Tuning a nanobody against a Sphingobium ABM domain protein

This site mixes oily side chains with charged ones, spread over helices and strands. A binder has to cover the nonpolar surface without stranding polar groups away from water or a partner.

The target, an ABM domain-containing protein from Sphingobium: MAEDMILIDVALTTTEANRGALVSLLGQTVAGSEAEPGCATYRATVALDDPLKFHILELWESESAYLAHCKGAPLARFLEQLPGCGTIVSINRRTGPFQPYEKKA

The starting nanobody: QVQLVESGGGSVQAGGSLRLSCAASGNTKYIRLIGWFRQAPGKEREGVAALDLKDGSTYYADSVKGRFTVSLDNAKNTVYLQMNSLKPEDTALYYCAAIYFWVPPDFNKADNYAYWGQGTQVTVSA

This is the structural model for those sequences.
């Protein structure tokens, strides 16, 4: 039986002056977080139509993996440095099996 | 990036009262719930009470319900635990702890709490 996975969508904004710093911070955060046990996906993206709008998409294999991430160093450093380069606009959380889509023949 | 400091512990006779304080500092805007735990020697840490900062809901363990009250002073960024009708079995090291708003606010699950204070001792004499 599959345990529920945790999906997180973090929306962020920045300014033109701070964009480079945010990109650097996101790169470090992705590298640290995707190495954590139970991380299925951790990626940062930018909107095609607005280079100042970013998202982090996270998928954790279990609640315990997500809770460990919430206590981990990559997130702690991210939250400490973020005020200097960007702003969280929203965080959405969903739980579920999140099984891969399989196309029928 | 969030620091929690407890105070107000001490020694009291059974039937007495104490008020514990949990002062929060740092970037507290992401905190959903402040909870109190206690740990007696040789026992597991147990959830005692909590306050949901979003809607003001309060939660209590059955063993303290009716005797303990949790409250918030927004001006001082401080959560209080008022402990009345204290019993010797309330003797423990008391901790405050905090849950992020993106974590389920299950007040008695220690694993859900990202930040913990150092603790303050409460001793209740017979």
């Amino acid at each position: 039986m599959a345990e529920d996975m945790i999906l997180i969508d973090v929306a962020l904004t920045t300014t033109e002056a701070n964009r480079g710093a945010l990109v650097s911070l996101l790169g470090q955060t992705v590298a640290g977080s995707e190495a954590e046990p139970g991380c299925a996906t951790y990626r940062a993206t930018v909107a095609l139509d607005d280079p100042l709008k970013f998202h982090i998409l996270e998928l954790w294999e279990s609640e315990s993996a997500y809770l460990a991430h919430c206590k981990g160093a990559p997130l702690a450093r991210f939250l400490e440095q973020l005020p200097g380069c960007g702003t969280i606009v929203s965080i959405n959380r969903r739980t579920g099996p999140f099984q891969p889509y399989e196309k029928k023949a | 990036q969030v620091q929690l400091v407890e105070s107000g512990g001490g020694s009291v006779q059974a039937g007495g009262s104490l008020r514990l304080s949990c002062a929060a500092s740092g970037n507290t805007k992401y905190i959903r719930l402040i909870g109190w735990f206690r740990q007696a020697p040789g026992k597991e840490r147990e959830g005692v009470a909590a306050l949901d900062l979003k809607d003001g809901s309060t939660y209590y363990a059955d063993s303290v319900k009716g005797r303990f009250t949790v409250s918030l002073d927004n001006a001082k960024n401080t959560v209080y635990l008022q402990m009345n009708s204290l019993k010797p079995e309330d003797t423990a090291l008391y901790y405050c702890a905090a849950i992020y708003f993106w974590v389920p606010p299950d007040f008695n699950k220690a694993d859900n709490y990202a930040y913990w204070g150092q603790g303050t001792q409460v001793t209740v004499s017979a």

Structures and outcomes here are computed, with each mutation judged by its predicted interface rather than by measurement. Numbering is sequential along each chain, not by an antibody scheme. Residues named from 63 to 93 are the target's; all others are the binder's.

Initially, binder Tyr30 in CDR1 rests on target Leu79 and Ile88. CDR3 residues 100 to 104 cover Leu67, Cys70, Leu75, Leu79, Ile91 and Arg93. Each step mutates the working design, the best one so far.

1. Tyr30Phe/Ile99Gln/Phe101Trp has a favorable predicted effect on binding and becomes the working design. Phe30 keeps target Leu79 but leaves Ile88, Trp101 lays a larger ring on Ile91, and position 99 makes no lasting contact. Salt bridges appear from binder Lys109 to Glu63 and Asp111 to Lys71, perhaps outweighing the loss of Trp102's backbone hydrogen bond to Tyr66 and Val103's contact with Leu67. No single mutation can be credited.

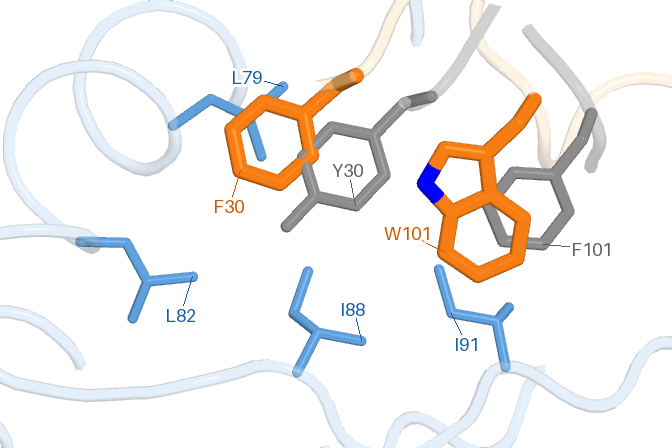
Tyr30Phe/Phe101Trp beside target Leu79, Ile88 and Ile91, with old side chains gray, new ones orange and target residues blue. Throughout, dashed lines are the polar contacts of just the one model drawn; the description keeps to bonds found in a majority of the models.

2. For Trp102Phe in CDR3, the computed binding verdict is favorable, and the mutation is kept. Tryptophan touched target Leu79 and Ile91. Phenylalanine adds Cys70, Leu75 and a backbone hydrogen bond to Tyr66, while binder Val103 settles on Cys70 and Ala114 on Lys71. The smaller ring probably fits this oily hollow more snugly.

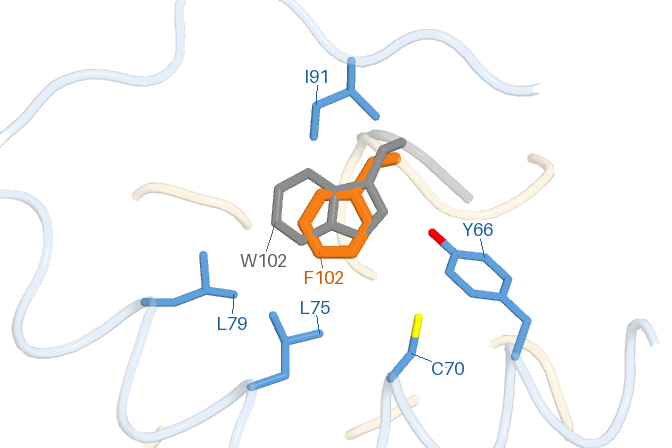
Trp102Phe among target Tyr66, Cys70, Leu75, Leu79 and Ile91.

3. The model estimates that Phe102Tyr/Tyr113Asp/Tyr115His, all in CDR3, greatly diminishes binding, so the working design stands. The variant cannot be placed reliably on the target. Tyr102 would bring a hydroxyl into nonpolar surroundings, but the replaced tyrosines, which only grazed target Lys71 and Ala76, could matter too.

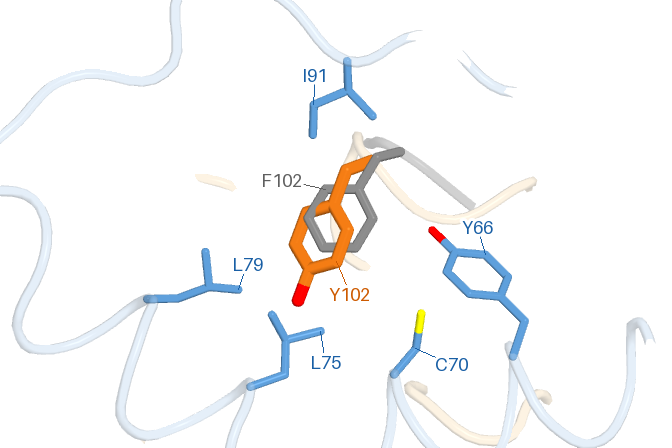
Phe102Tyr laid onto the earlier pose, near target Tyr66, Leu75, Leu79 and Ile91.

4. The predicted interaction between the target and the Asn27Asp/Phe102Tyr/Asn112Gly variant suffers badly, and it is discarded. Again no dependable pose emerges. In CDR1, Asn27 donated a hydrogen bond to the backbone of target Leu79, which aspartate normally cannot do; in CDR3, Asn112 merely brushed Leu67. Tyr102 is the mutation shared with step 3.

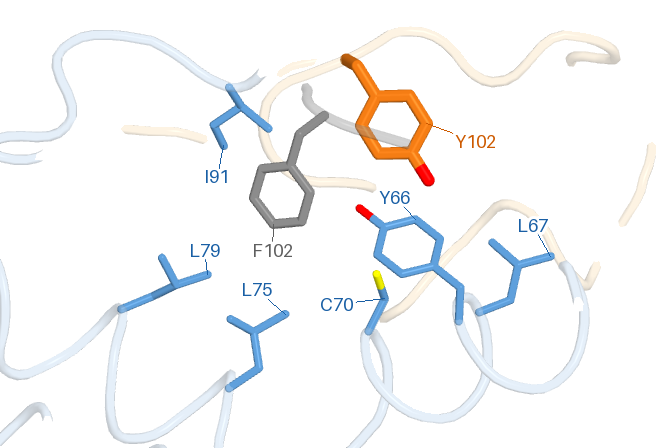
Phe102Tyr overlaid on the earlier pose, with target Tyr66, Cys70, Leu75 and Leu79.

5. Lys54Arg/Asn112Tyr/Ala114Ser registers a favorable effect on modelled binding and is carried forward. Tyr112 reaches farther than asparagine, lying against target Leu67 and Glu63 and hydrogen bonding to the latter. Ser114 stays on Lys71 and adds a hydrogen bond to the Cys70 backbone. Position 54, in CDR2, remains uninvolved. Binder Phe30 picks up Pro83, while Phe102 loses Tyr66 and Cys70. The new hydrogen bonds plausibly explain the gain.

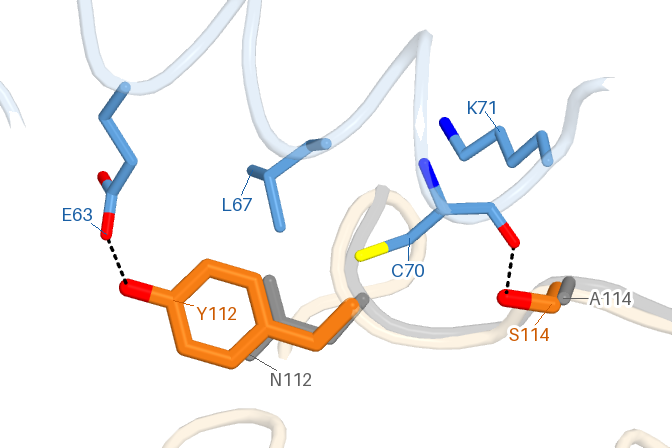
Asn112Tyr/Ala114Ser facing target Glu63, Leu67, Cys70 and Lys71.

6. Looking at Asn27Gly/Tyr100Phe/Phe102Tyr, the predicted verdict is strongly unfavorable, and the working design stays. The pose is too uncertain to read. Previously Asn27 contacted target Leu79 and Glu80, and Tyr100 in CDR3 covered Cys70 and Leu79. Three different combinations containing Tyr102 have now lost their pose, suggesting that its hydroxyl is poorly tolerated, though it is never tested alone.

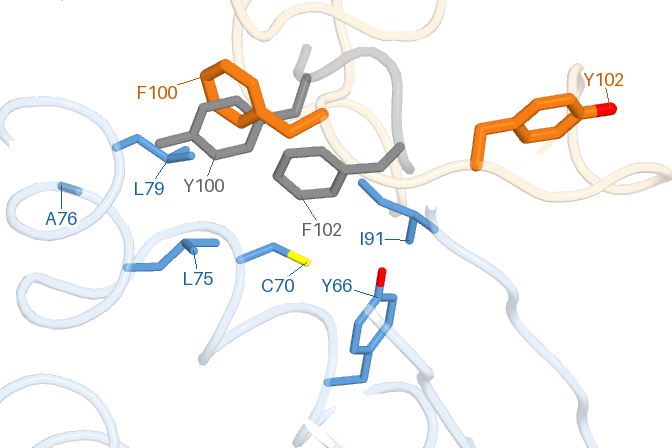
Tyr100Phe/Phe102Tyr near target Cys70, Leu75, Leu79 and Ile91.

7. The model estimates that Asn27Gly/Asp106Asn/Ala110Glu boosts binding, making this the working design. Gly27 gives up the hydrogen bond to target Leu79 and the contact with Glu80. CDR3 positions 106 and 110 have no persistent partner before or after. Binder Phe30 also loses Pro83, Trp101 loses Ile88, and Asp111 loses its backbone hydrogen bond to Lys71. The contacts do not explain the improvement.

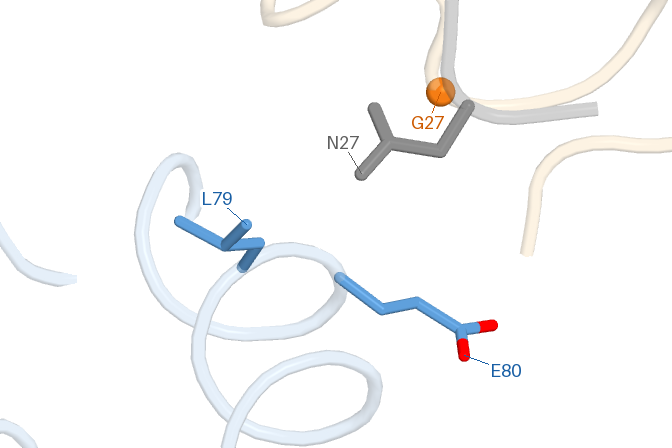
Asn27Gly beside target Leu79 and Glu80.

8. With Tyr113Val, the computed interaction suffers heavily, and the mutation is dropped. Either side chain only skims target Lys71, but neighboring Ser114 loses both Cys70 and Lys71. Renewed contacts from binder Phe102 to Tyr66 and Cys70, and from the Asp111 backbone to Lys71, do not compensate. Tyr113 may support the shape of CDR3.

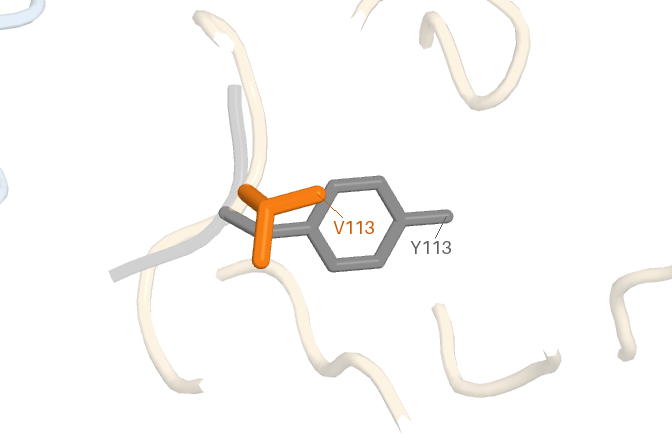
Tyr113Val, with no target residue close enough to be drawn.

9. Gly27Asn/Phe30Tyr/Phe107Trp has an unfavorable predicted effect on binding and is set aside. Asn27 recovers its hydrogen bond to target Leu79, Tyr30 regains Ile88, and binder Tyr112 packs on Glu63. Position 107 in CDR3 holds no contact with either ring. These added contacts leave the decline unexplained, a reminder that touching more of the target need not help.

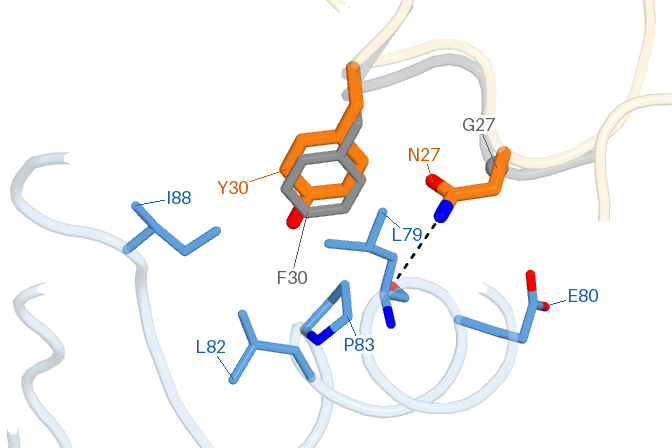
Gly27Asn/Phe30Tyr near target Leu79, Glu80, Pro83 and Ile88.

10. For Phe30Val, the modelled binding verdict is neutral, so Phe30 stays. Valine leans on target Leu79 just as phenylalanine does. A modest nonpolar side chain seems sufficient here.

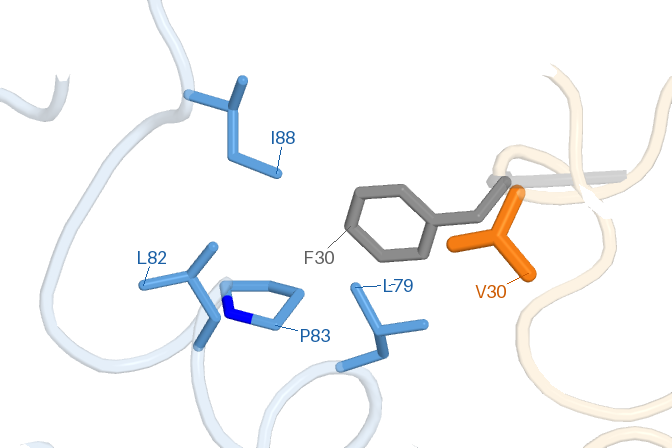
Phe30Val alongside target Leu79, Leu82, Pro83 and Ile88.

11. The model estimates that Tyr100Met/Asp111Glu/Tyr113Gln sharply diminishes binding, and it is not retained. Tyr100 spanned target Cys70, Leu75 and Leu79, whereas flexible methionine scarcely reaches Leu79. Glu111 trades the Lys71 salt bridge for a backbone hydrogen bond and contact with Leu67. Gln113 still grazes Lys71 and, as in step 8, Ser114 disengages while Phe102 regains Tyr66 and Cys70. Any of the three could be responsible.

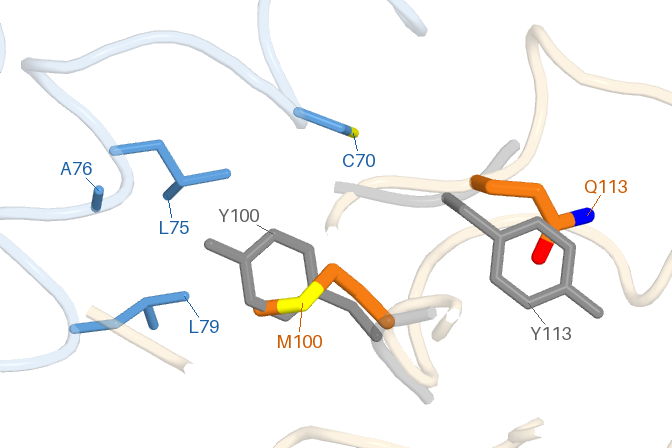
Tyr100Met/Tyr113Gln with target Cys70, Leu75, Ala76 and Leu79.

12. The target's predicted interaction with the Asp111Tyr variant suffers, so aspartate remains. Its carboxylate paired with target Lys71, while neutral tyrosine only brushes Leu67 and Lys71. This single mutation suggests that the charge pair is worth more than added bulk.

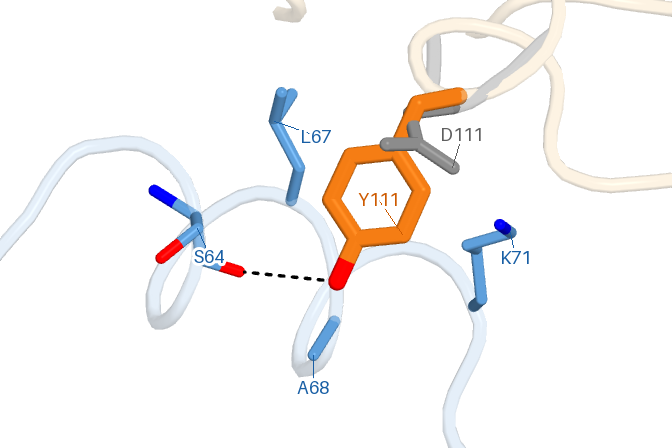
Asp111Tyr beside target Leu67 and Lys71.

13. Tyr112Gln registers an unfavorable effect on computed binding and is left behind. Glutamine still packs on target Leu67 but misses the hydrogen bond to Glu63, and binder Asp111 loses its salt bridge. Tyrosine's rigid ring may position its own hydroxyl and steady its neighbor.

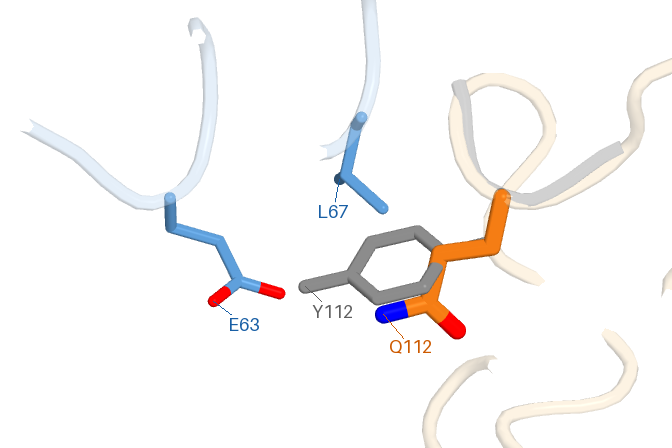
Tyr112Gln facing target Glu63 and Leu67.

14. Looking at Phe102Trp/Tyr112Asn/Ser114Ala, the predicted verdict is strongly unfavorable, and the working design holds. Trp102 keeps target Leu79 and Ile91 but loses Leu75. Asn112 gives up Glu63 and hardly meets Leu67, while Ala114 keeps Lys71 but cannot supply serine's hydrogen bond to Cys70. These three reversions agree with steps 2 and 5 without separating their contributions.

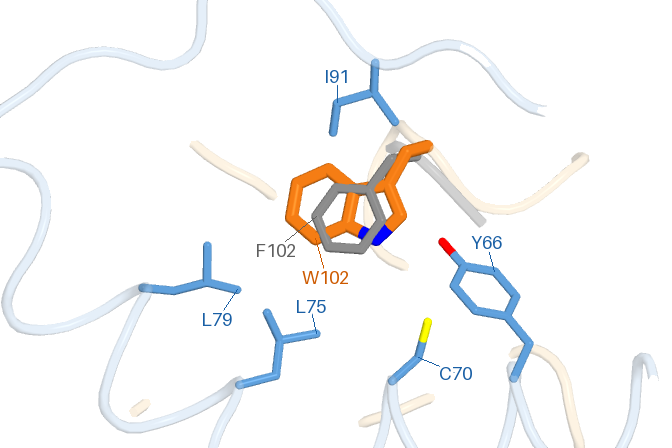
Phe102Trp among target Cys70, Leu75, Leu79 and Ile91.

15. The model estimates that Tyr112Trp greatly diminishes binding, so tyrosine stays. Tryptophan packs against target Glu63 and Leu67 but makes no hydrogen bond. Glutamine also lacked that bond and lost less, so the bulkier ring may carry an additional cost.

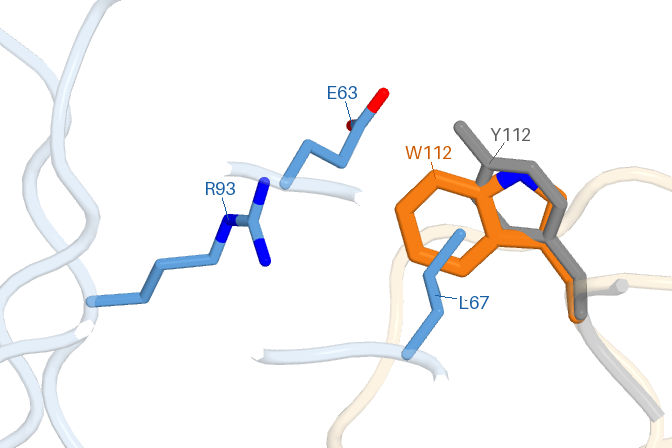
Tyr112Trp near target Glu63, Leu67 and Arg93.

16. With Asp111Thr/Tyr113Phe/Tyr115Glu, the modelled interaction suffers severely, and the variant is discarded. Thr111 forfeits the salt bridge and only skims target Leu67 and Lys71. Phe113 and Glu115 remain marginal to Lys71 and Ala76, respectively. Binder Phe102 gains Tyr66 and Cys70, and Pro104 gains Tyr66, to no avail. The missing charge pair probably contributes, as in step 12.

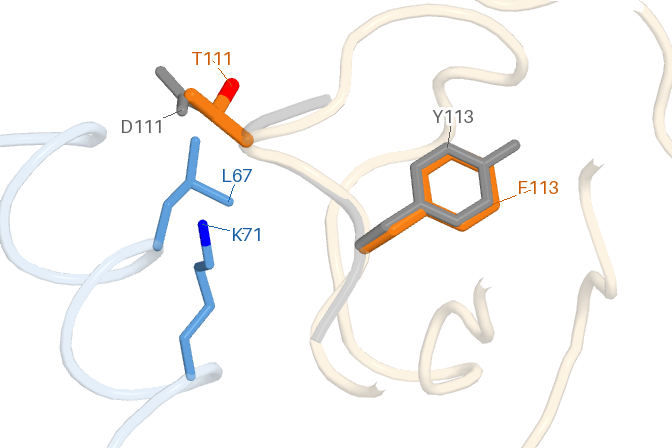
Asp111Thr/Tyr113Phe beside target Leu67 and Lys71.

The best design is the one from step 7, which carries the mutations of steps 1, 2, 5 and 7. It is predicted to bind far better than the start, with a confidently modelled interface.

Its sequence: QVQLVESGGGSVQAGGSLRLSCAASGGTKFIRLIGWFRQAPGKEREGVAALDLRDGSTYYADSVKGRFTVSLDNAKNTVYLQMNSLKPEDTALYYCAAQYWFVPPNFNKEDYYSYWGQGTQVTVSA

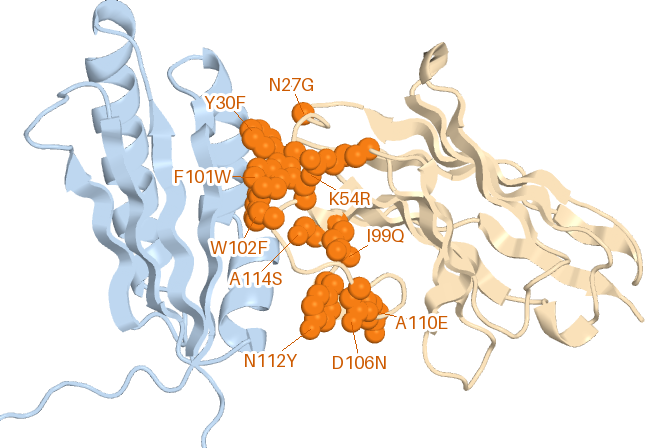
The whole final complex, with the target pale blue, the binder pale orange and side chains that differ from the start as orange spheres.

The predictions favor a binder that covers the target's oily center with aromatic rings: Tyr100 on Cys70, Leu75 and Leu79, Trp101 on Ile91, and Phe102 on Leu75, Leu79 and Ile91. Val103 and Pro104 extend the cover to Cys70 and Arg93, and position 30 can meet Leu79 with phenylalanine or valine.

At the polar edge, they favor Asp111 paired with target Lys71, Tyr112 lying on Leu67 and hydrogen bonding to Glu63, and Ser114 bonding to the Cys70 backbone. They disfavor tryptophan and probably tyrosine at 102, loss of the charge at 111, and glutamine or tryptophan at 112. They also argue for keeping Tyr113: it makes little direct contact, yet every variant replacing it is predicted to bind far worse.